Student: The target is the glutamine amidotransferase YafJ from Pseudomonadota, and the binder is a nanobody.

Target sequence: MCQLLAMNSSKPAALGFSFAGFAERGGRTDEHRDGWGIAYHSGSGCTLLTDHLAAIDSPLAAQVQQHPVKAKNIVAHIRKATQGRIAPENTHPFARELWGKTWSFAHNGDLKTWRAPANAHYQASGDTDSEQAFCHLLARLRTQFPAGEPARAALRAAIAEVAKDIAAHGTFNFILSDGELLFAHCSTHLHYVIREYPFSVAQLIDCERSIDFRQHNHLDDRIAVIATHPLTQNEDWLAFAPGELKLFAGGTLLPANDAAPQGVYIQISY

Starting design: EVQLVESGGGVVQPGGSLRLSCVASRIFNSNSVFAWYRQTPGNQRDWLATILLADYTFYADSVKGRFTVSRDNAKNTVYLQMNSLRPEDTALYYCRDDQHQYWGQGTLVTVSS

This is the structural model for those sequences.
């Protein structure tokens, strides 16, 4: 299965440290060798970098780690192909326009024989189940809200309903962002951490790198990092429950009435 | 049909400079991503430089400090300024658009005395 990495931040922030650990799973600490991609949300649009090379072999991935491209929402993916050819058009994240802004999407899982119903608005460019699911999700939102983007609560409920429908057919862990909001849905494995004052030193699990966030952040910075599996040894990663949809904005987890904090530490492996 | 046309290649002495241009048939926007590659006979194309968002440029270690990528959105053109050229920079140089969908025809750079 693929792996996901995402960030939702109060201010534009870089994800190079976390991406460095994540990229190690793209061929050294794990088997995700079938390409990688990263989306940076900027304004109402989205900038995608993708590579068919394994992340550990990609000079472009090395530059992403070293250079601080900053954004409020970043979505990244390392691929272990289950459906679709190894080709640029099948590399996550995917991006499409809805309500005057670009949405990005990355999926970890296998939807088996499920195929999206045809729709008039969004056509898959490649042959992955993931792109079909993304196109279907946006078509459902557009049809349900023909007057335009609804209030946040209605949007969250609609996305949760589509996620439940698709997840009935297989594994549907995903990240979805519009450049301000970040939705994260868990079927099997998904974790998050909130980096905020007091900041600390973090160590990567997948390589011998550390960072002192106390030297890189201001007191009012808030950064949510979401990953399939925890990336650091000494941060308090929290697990999603299967079937759970969480919404992040401004670097924080937004409450639902039933979204009380769960577990404090993660010892999960797969 | 989307076309990319590279130009500016030629013969130059070691230590010299060249500026390559790539004109695209599609309109650029602020989220467009372009890259430069080069290829020697019998080898795969090597990534050299990428430009995304006006403020960010990425370079391969072999060219960092010598090559500069830039763009002019009004002209739908991407540039590669190559300085301090070496014989090992001799190659066919290609530009590519942001989804790796299209390659130009290439422009030949020869660095020899």
């Amino acid at each position: 299965m693929c792996q996901l990495l995402a960030m939702n931040s109060s201010k534009p922030a870089a994800l190079g440290f976390s991406f460095a650990g994540f990229a190690e799973r793209g061929g050294r600490t794990d088997e995700h060798r079938d390409g990688w991609g990263i989306a940076y949300h900027s304004g109402s649009g989205c900038t995608l970098l993708t590579d068919h090379l394994a992340a550990i072999d990609s000079p472009l991935a090395a530059q992403v780690q070293q250079h601080p491209v900053k954004a409020k929402n970043i979505v990244a993916h390392i691929r272990k192909a289950t459906q679709g050819r190894i080709a640029p058009e099948n590399t996550h994240p995917f991006a499409r326009e809805l309500w005057g802004k670009t949405w990005s999407f990355a999926h970890n899982g296998d939807l088996k024989t499920w195929r999206a119903p045809a729709n008039a608005h969004y056509q898959a460019s490649g042959d992955t189940d993931s792109e079909q699911a993304f196109c279907h999700l946006l078509a459902r939102l557009r049809t349900q809200f023909p007057a335009g983007e609804p209030a946040r609560a209605a949007l969250r409920a609609a996305i949760a309903e589509v996620a439940k429908d698709i997840a009935a057919h297989g594994t549907f862990n995903f990240i979805l962002s519009d450049g301000e909001l970040l939705f994260a849905h868990c079927s099997t494995h998904l974790h998050y951490v909130i980096r905020e004052y007091p900041f600390s030193v973090a160590q990567l699990i997948d390589c011998e790198r550390s960072i002192d966030f106390r030297q890189h952040n201001h007191l009012d910075d808030r950064i949510a990092v979401i990953a399939t599996h925890p990336l650091t040894q000494n941060e308090d990663w929290l697990a999603f429950a299967p079937g759970e949809l969480k919404l992040f904005a401004g670097g924080t987890l937004l409450p639902a009435n039933d979204a009380a904090p769960q577990g404090v530490y993660i010892q999960i492996s797969y | 049909e989307v076309q990319l046309v590279e130009s500016g290649g030629g013969v130059v002495q070691p230590g010299g400079s060249l500026r390559l241009s790539c004109v695209a048939s599609r309109i650029f926007n602020s989220n467009s991503v372009f890259a430069w590659y080069r290829q020697t006979p019998g080898n795969q194309r090597d990534w050299l430089a990428t430009i995304l968002l006006a403020d960010y440029t990425f370079y391969a270690d072999s060219v960092k400090g010598r090559f500069t990528v830039s763009r002019d959105n009004a002209k739908n053109t991407v540039y590669l300024q190559m300085n301090s050229l070496r014989p090992e920079d001799t190659a066919l140089y290609y530009c590519r658009d942001d989804q790796h969908q299209y390659w130009g025809q290439g422009t030949l750079v020869t660095v020899s005395s």

Numbering each chain sequentially, without an antibody scheme, how does the nanobody sit?

Tutor: It lies across a strand, a helix and a loop of the target. In CDR1, binder N31 rests on target G45 and C46 and hydrogen-bonds to T47, a strand residue that binder V33 and L53 also touch. In CDR2, binder L52 meets target Y40, T47 and L49, while binder Y56 and F58 reach the loop around target V69. The nanobody's framework W47 covers the target helix at P59, L60 and Q63. All structures and binding effects here are predictions, not measurements.

Student: What does the first trial, the binder mutation F58M, do?

Tutor: Predicted binding is reduced. The phenylalanine ring spans target L49, L60, Q63, H67 and V69, and with methionine the nanobody has no reliable placement. A flexible chain may cover this largely nonpolar patch less well.

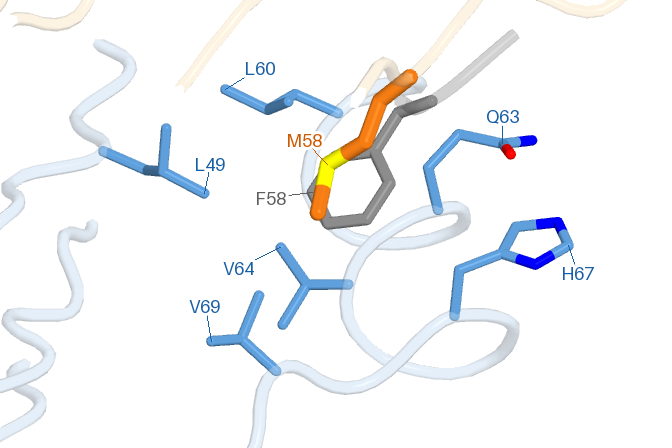
F58M beside target L49, L60, Q63 and H67, with the old side chain gray, the new one orange and target residues blue. Throughout, dashed lines are the polar contacts of just the one model drawn; the description keeps to bonds found in a majority of the models.

Student: What about L52P?

Tutor: It ranks far worse. Leucine lies against target Y40, T47 and L49, whereas the proline variant finds no convincing pose. Proline probably shortens the reach and may distort the CDR2 backbone.

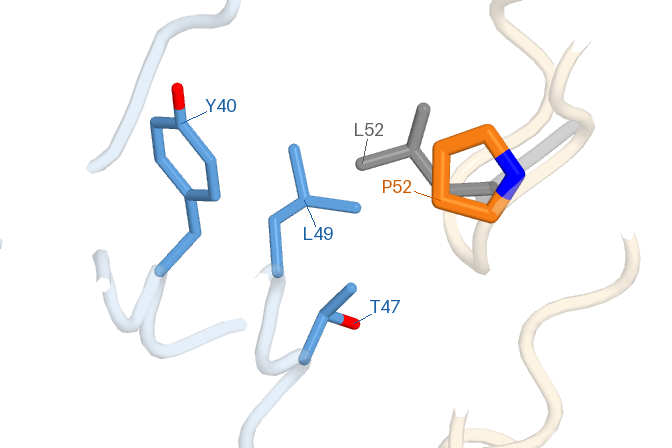
L52P laid onto the earlier design's pose, near target Y40, T47 and L49.

Student: And Y56N+Q99P?

Tutor: Predicted binding is essentially unchanged, so neither is kept. Asparagine still touches target V69 but loses tyrosine's hydrogen bond to the K70 backbone. In CDR3, proline meets target L48, where glutamine has no lasting contact. A gain may offset a loss, but the trial cannot separate them.

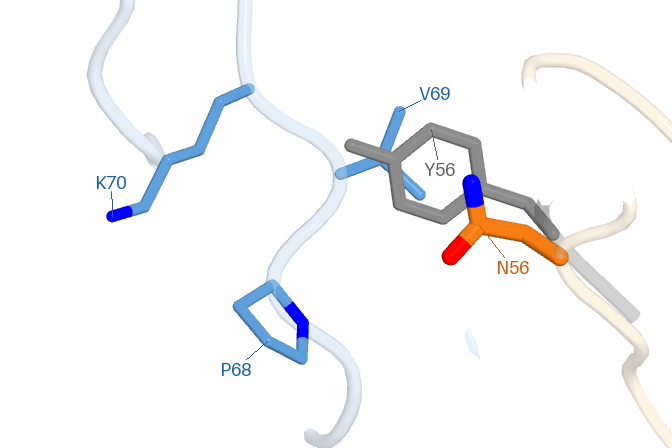
Y56N beside target P68, V69 and K70.

Student: How does Y56M fare?

Tutor: Computed binding goes down sharply. Tyrosine holds target V69 and the K70 backbone, but the variant cannot be placed with confidence. Methionine lacks both the ring and a hydrogen-bond donor, and either could matter.

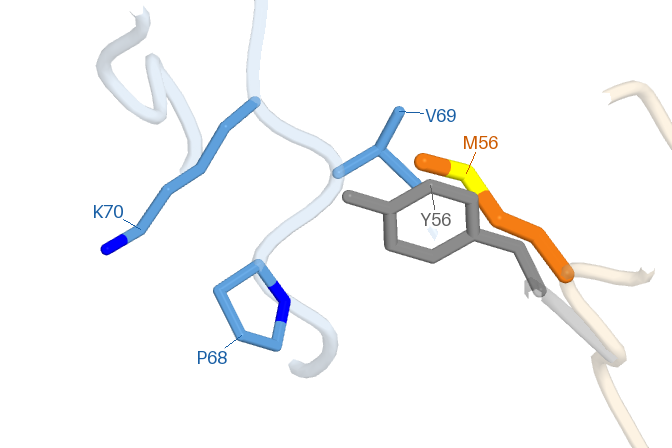
Y56M laid onto the earlier design's pose, near target P68, V69 and K70.

Student: What happens with V33A?

Tutor: Predicted affinity is much higher, and this becomes the working design. Valine presses on target T47, while alanine only grazes T47, L48 and L49. Binder Y56 now reaches target P68, and binder F58 reaches target V64. Removing the branched side chain plausibly lets the surfaces settle together.

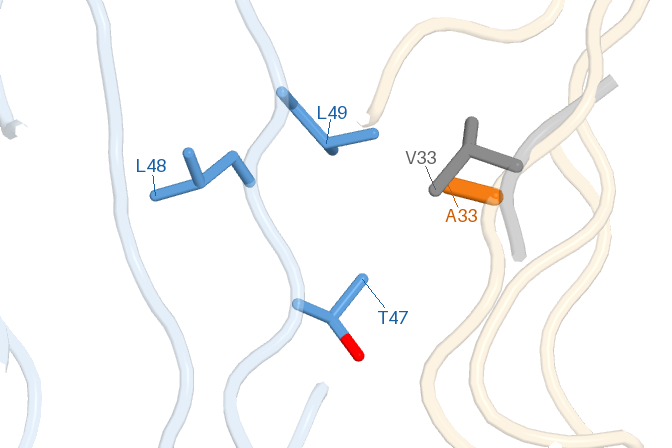
V33A facing target T47, L48 and L49.

Student: On that background, what does Y56R do?

Tutor: The nanobody is far less likely to bind, by the model. Tyrosine's contacts with target P68, V69 and K70 give way to an uncertain pose. A long, charged arginine may be a poor match for the nonpolar proline and valine.

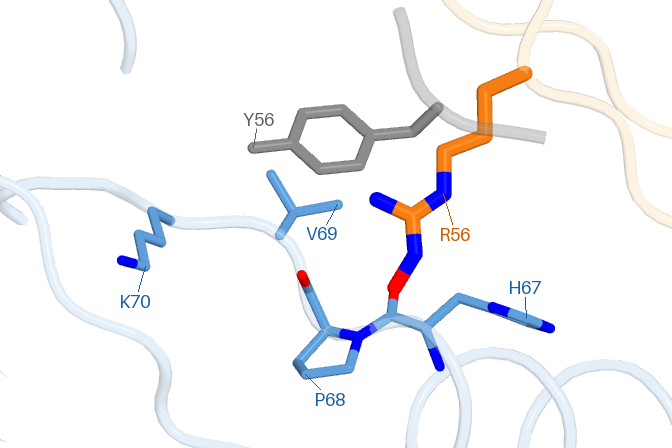
Y56R beside target H67, P68, V69 and K70.

Student: And F58I?

Tutor: It ranks far worse. The ring's patch, running from target L49 across the helix to V69, now includes V64, and isoleucine yields no dependable pose. Being hydrophobic is apparently not enough here.

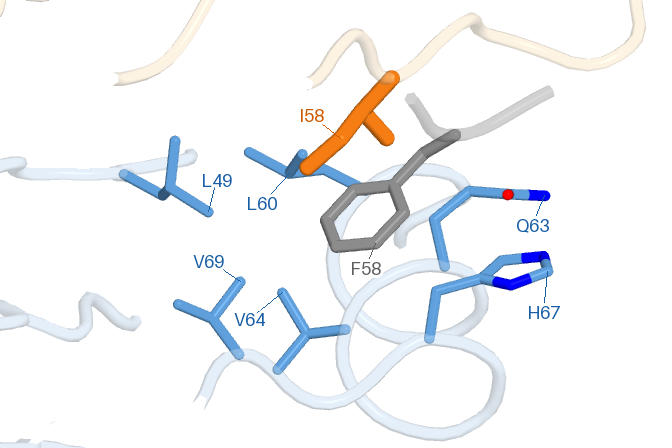
F58I among target L49, L60, Q63, V64, H67 and V69.

Student: What comes of N31M+L53W?

Tutor: Computed binding stays about level, and the working design stands. Methionine keeps the backbone hydrogen bond to target T47 and adds contact with S42. Tryptophan extends leucine's contact with target T47 to Y40, S42 and V69. However, binder L52 loses target T47 and binder Y56 loses target P68, so the bulk may merely redistribute packing.

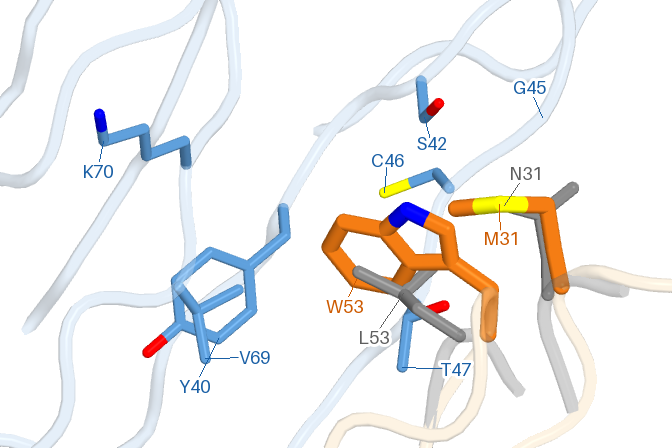
N31M+L53W near target Y40, S42, G45, C46, T47 and V69.

Student: What about F58L?

Tutor: Predicted affinity is much lower. Leucine retains target Q63 and H67 but gives up L49, L60, V64 and V69. Binder D61 and K64 gain hydrogen bonds to target Q63, which seem not to repay the lost nonpolar contact in this background.

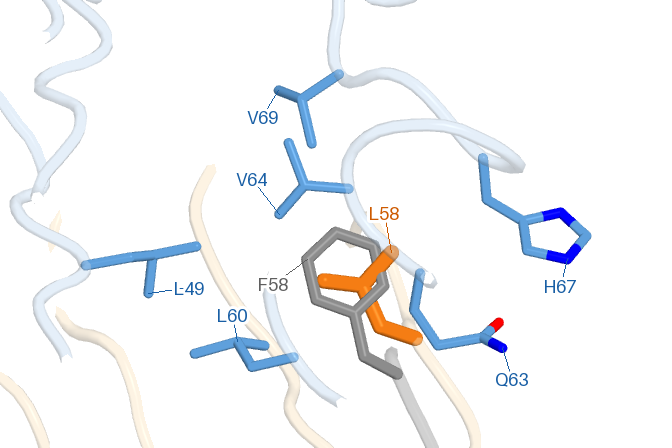
F58L among target L49, L60, Q63, V64, H67 and V69.

Student: In CDR3, what does D98F do?

Tutor: Predicted binding is improved, and D98F joins V33A in the working design. Aspartate only brushes target L48 and L49, whereas phenylalanine settles against L49 and L60. A ring probably suits these leucines better than a charge. Binder R96 also gains hydrogen bonds to target T50, and binder N31 adds one to target T47, though binder Y59 loses its backbone bond to target Q63.

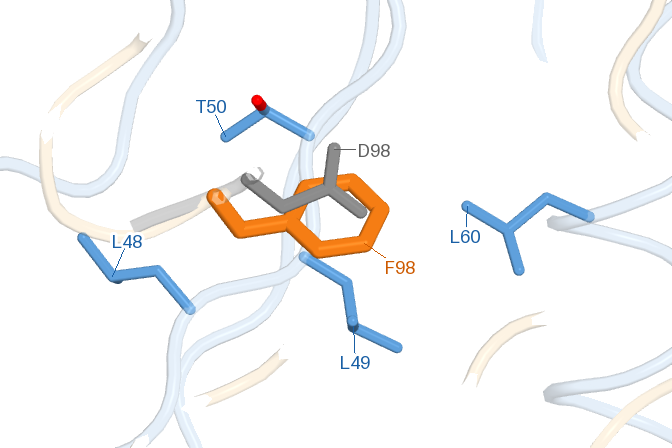
D98F near target L48, L49, T50 and L60.

Student: How does N31L+F58W compare?

Tutor: Computed binding goes down steeply. Leucine cannot make asparagine's side-chain hydrogen bonds to target S42 and T47, and tryptophan, despite its size, loses target L60 and V69. The pose shifts, forming new backbone bonds along the strand but taking binder W47 off target P59 and L60. Either mutation could be responsible.

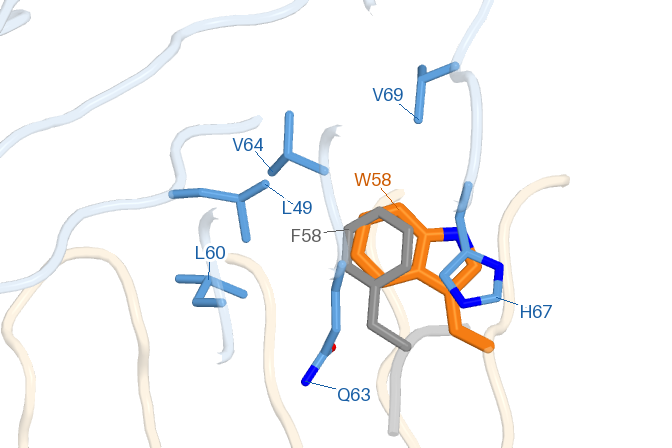
F58W among target L60, Q63, V64, H67 and V69.

Student: And Y59F+F98L?

Tutor: It ranks far worse. Binder position 59 goes from skimming target Q63 to having no stable contact. Leucine at 98 keeps target L60 and forms a backbone bond with T50, but loses L49. Binder N31 also loses hydrogen bonds to target S42 and T47. This pair alone cannot apportion the damage.

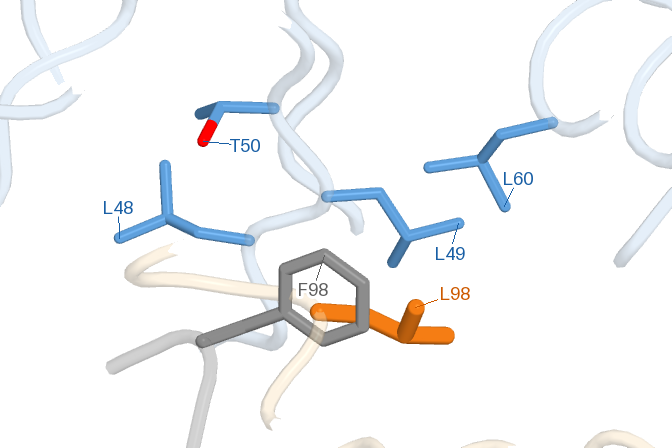
F98L near target L48, L49, T50 and L60.

Student: What does A33F give?

Tutor: Predicted binding is greatly reduced. Alanine sits lightly against target T47, L48 and L49, and phenylalanine leaves the pose unresolved. Since alanine also outranks valine, there is probably little room here.

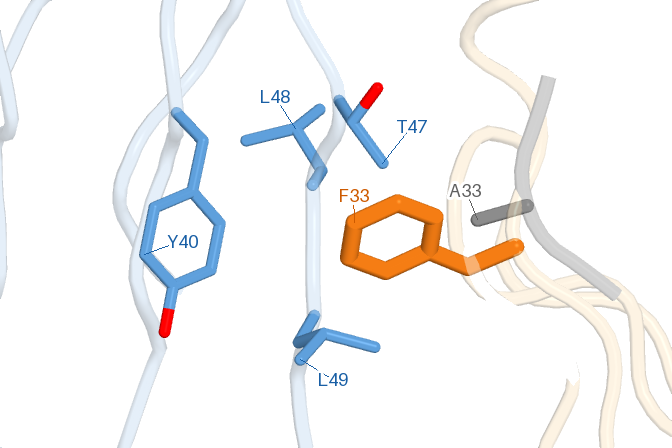
A33F facing target Y40, T47, L48 and L49.

Student: What about F58L+Q101N?

Tutor: Predicted affinity is higher, and both mutations enter the working design. Leucine keeps target Q63 and H67 while losing L60, V64 and V69. Asparagine touches target P88 just as glutamine does, and binder Y56 loses its bond to target K70, so the contacts do not explain the gain. Unlike in the earlier F58L trial, binder F98 now covers target L49 and L60, perhaps making the ring at 58 dispensable, but Q101N could also be the cause.

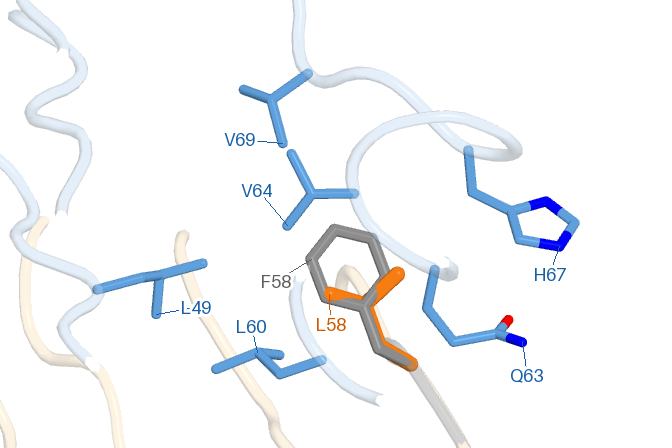
F58L beside target L49, L60, Q63, V64, H67 and V69.

Student: How does L53Y do?

Tutor: It ranks about the same and is not carried forward. Leucine here touches only target V69, while tyrosine adds Y40, S42, T47 and a hydrogen bond to the K70 backbone. Binder Y56 meanwhile trades its bond to target P68 for one to K70. A broader footprint need not improve the prediction.

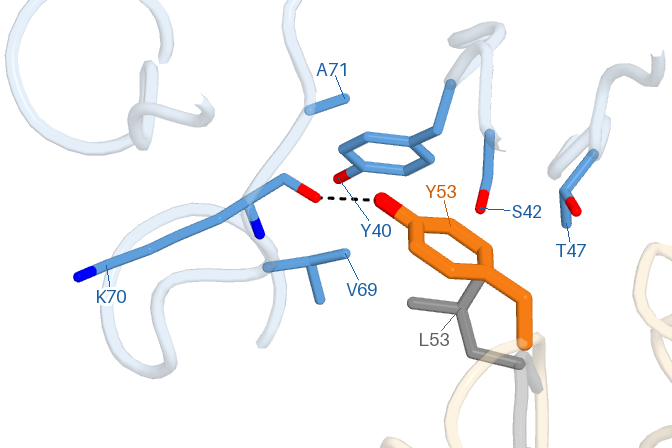
L53Y near target Y40, S42, T47, V69 and K70.

Student: And S30N+F98I?

Tutor: By the model, this variant is much less likely to bind. Binder position 30 hardly reaches target T47 with either residue. Isoleucine at 98 keeps target L49 but loses L60, making it the likelier cause, though the trial does not isolate it.

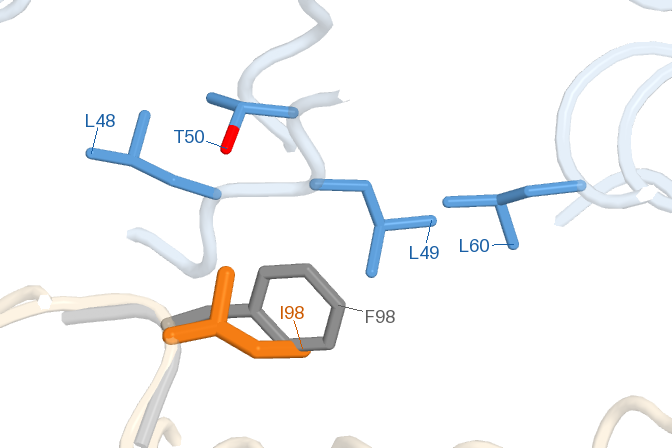
F98I near target L48, L49, T50 and L60.

Student: What does F98L do by itself?

Tutor: Predicted affinity is far lower. Phenylalanine bridges target L49 and L60, and with leucine no trustworthy pose emerges. This isolates position 98 and suggests that the ring's reach or flat face matters.

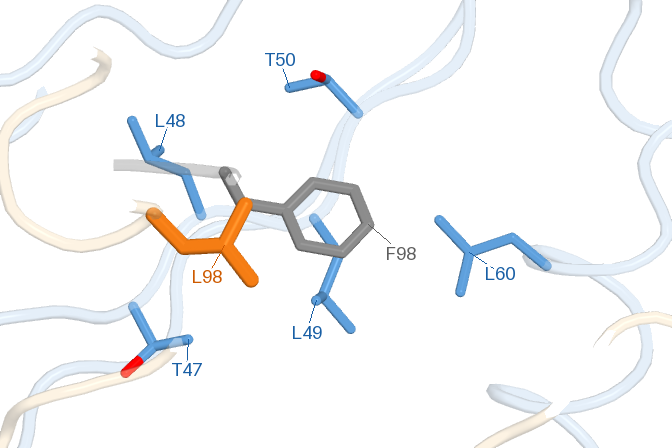
F98L beside target T47, L48, L49, T50 and L60.

Student: Which design is best overall?

Tutor: The one carrying V33A+F58L+D98F+Q101N. It ranks far better than the start, and its interface is confidently predicted.

Final design: EVQLVESGGGVVQPGGSLRLSCVASRIFNSNSAFAWYRQTPGNQRDWLATILLADYTLYADSVKGRFTVSRDNAKNTVYLQMNSLRPEDTALYYCRDFQHNYWGQGTLVTVSS

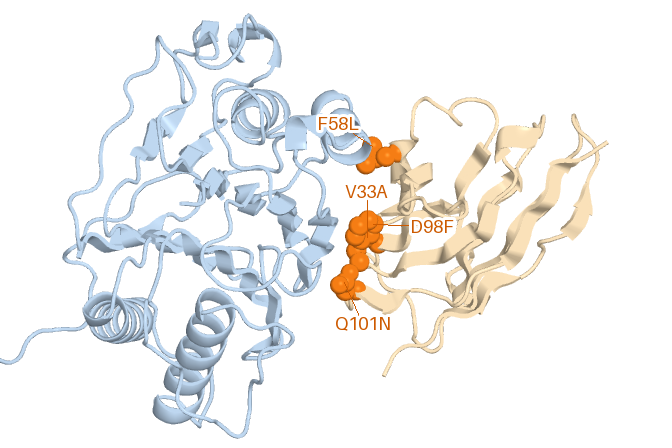
The final complex, with the target pale blue, the binder pale orange and side chains that differ from the start as orange spheres.

Student: So what does this target want from a binder?

Tutor: The predictions favor a small side chain, alanine, at binder position 33 against the target strand, and phenylalanine at 98 across target L49 and L60. Binder W47 and L52 supply further hydrophobic packing on the helix and strand. Around them, binder N31 hydrogen-bonds to target S42 and T47, binder R96 to target T50, and binder Y56 to the target backbone at H67 and P68. The roles of binder W47 and R96 rest on contacts alone.

Binder position 58 depends on context: phenylalanine is preferred in the earlier designs, and leucine is favored only alongside F98 and N101. Larger rings at 53 bring no evident benefit. The predictions argue against bulk at 33, proline at 52, methionine or arginine at 56, and trading the ring at 98 for a branched aliphatic side chain.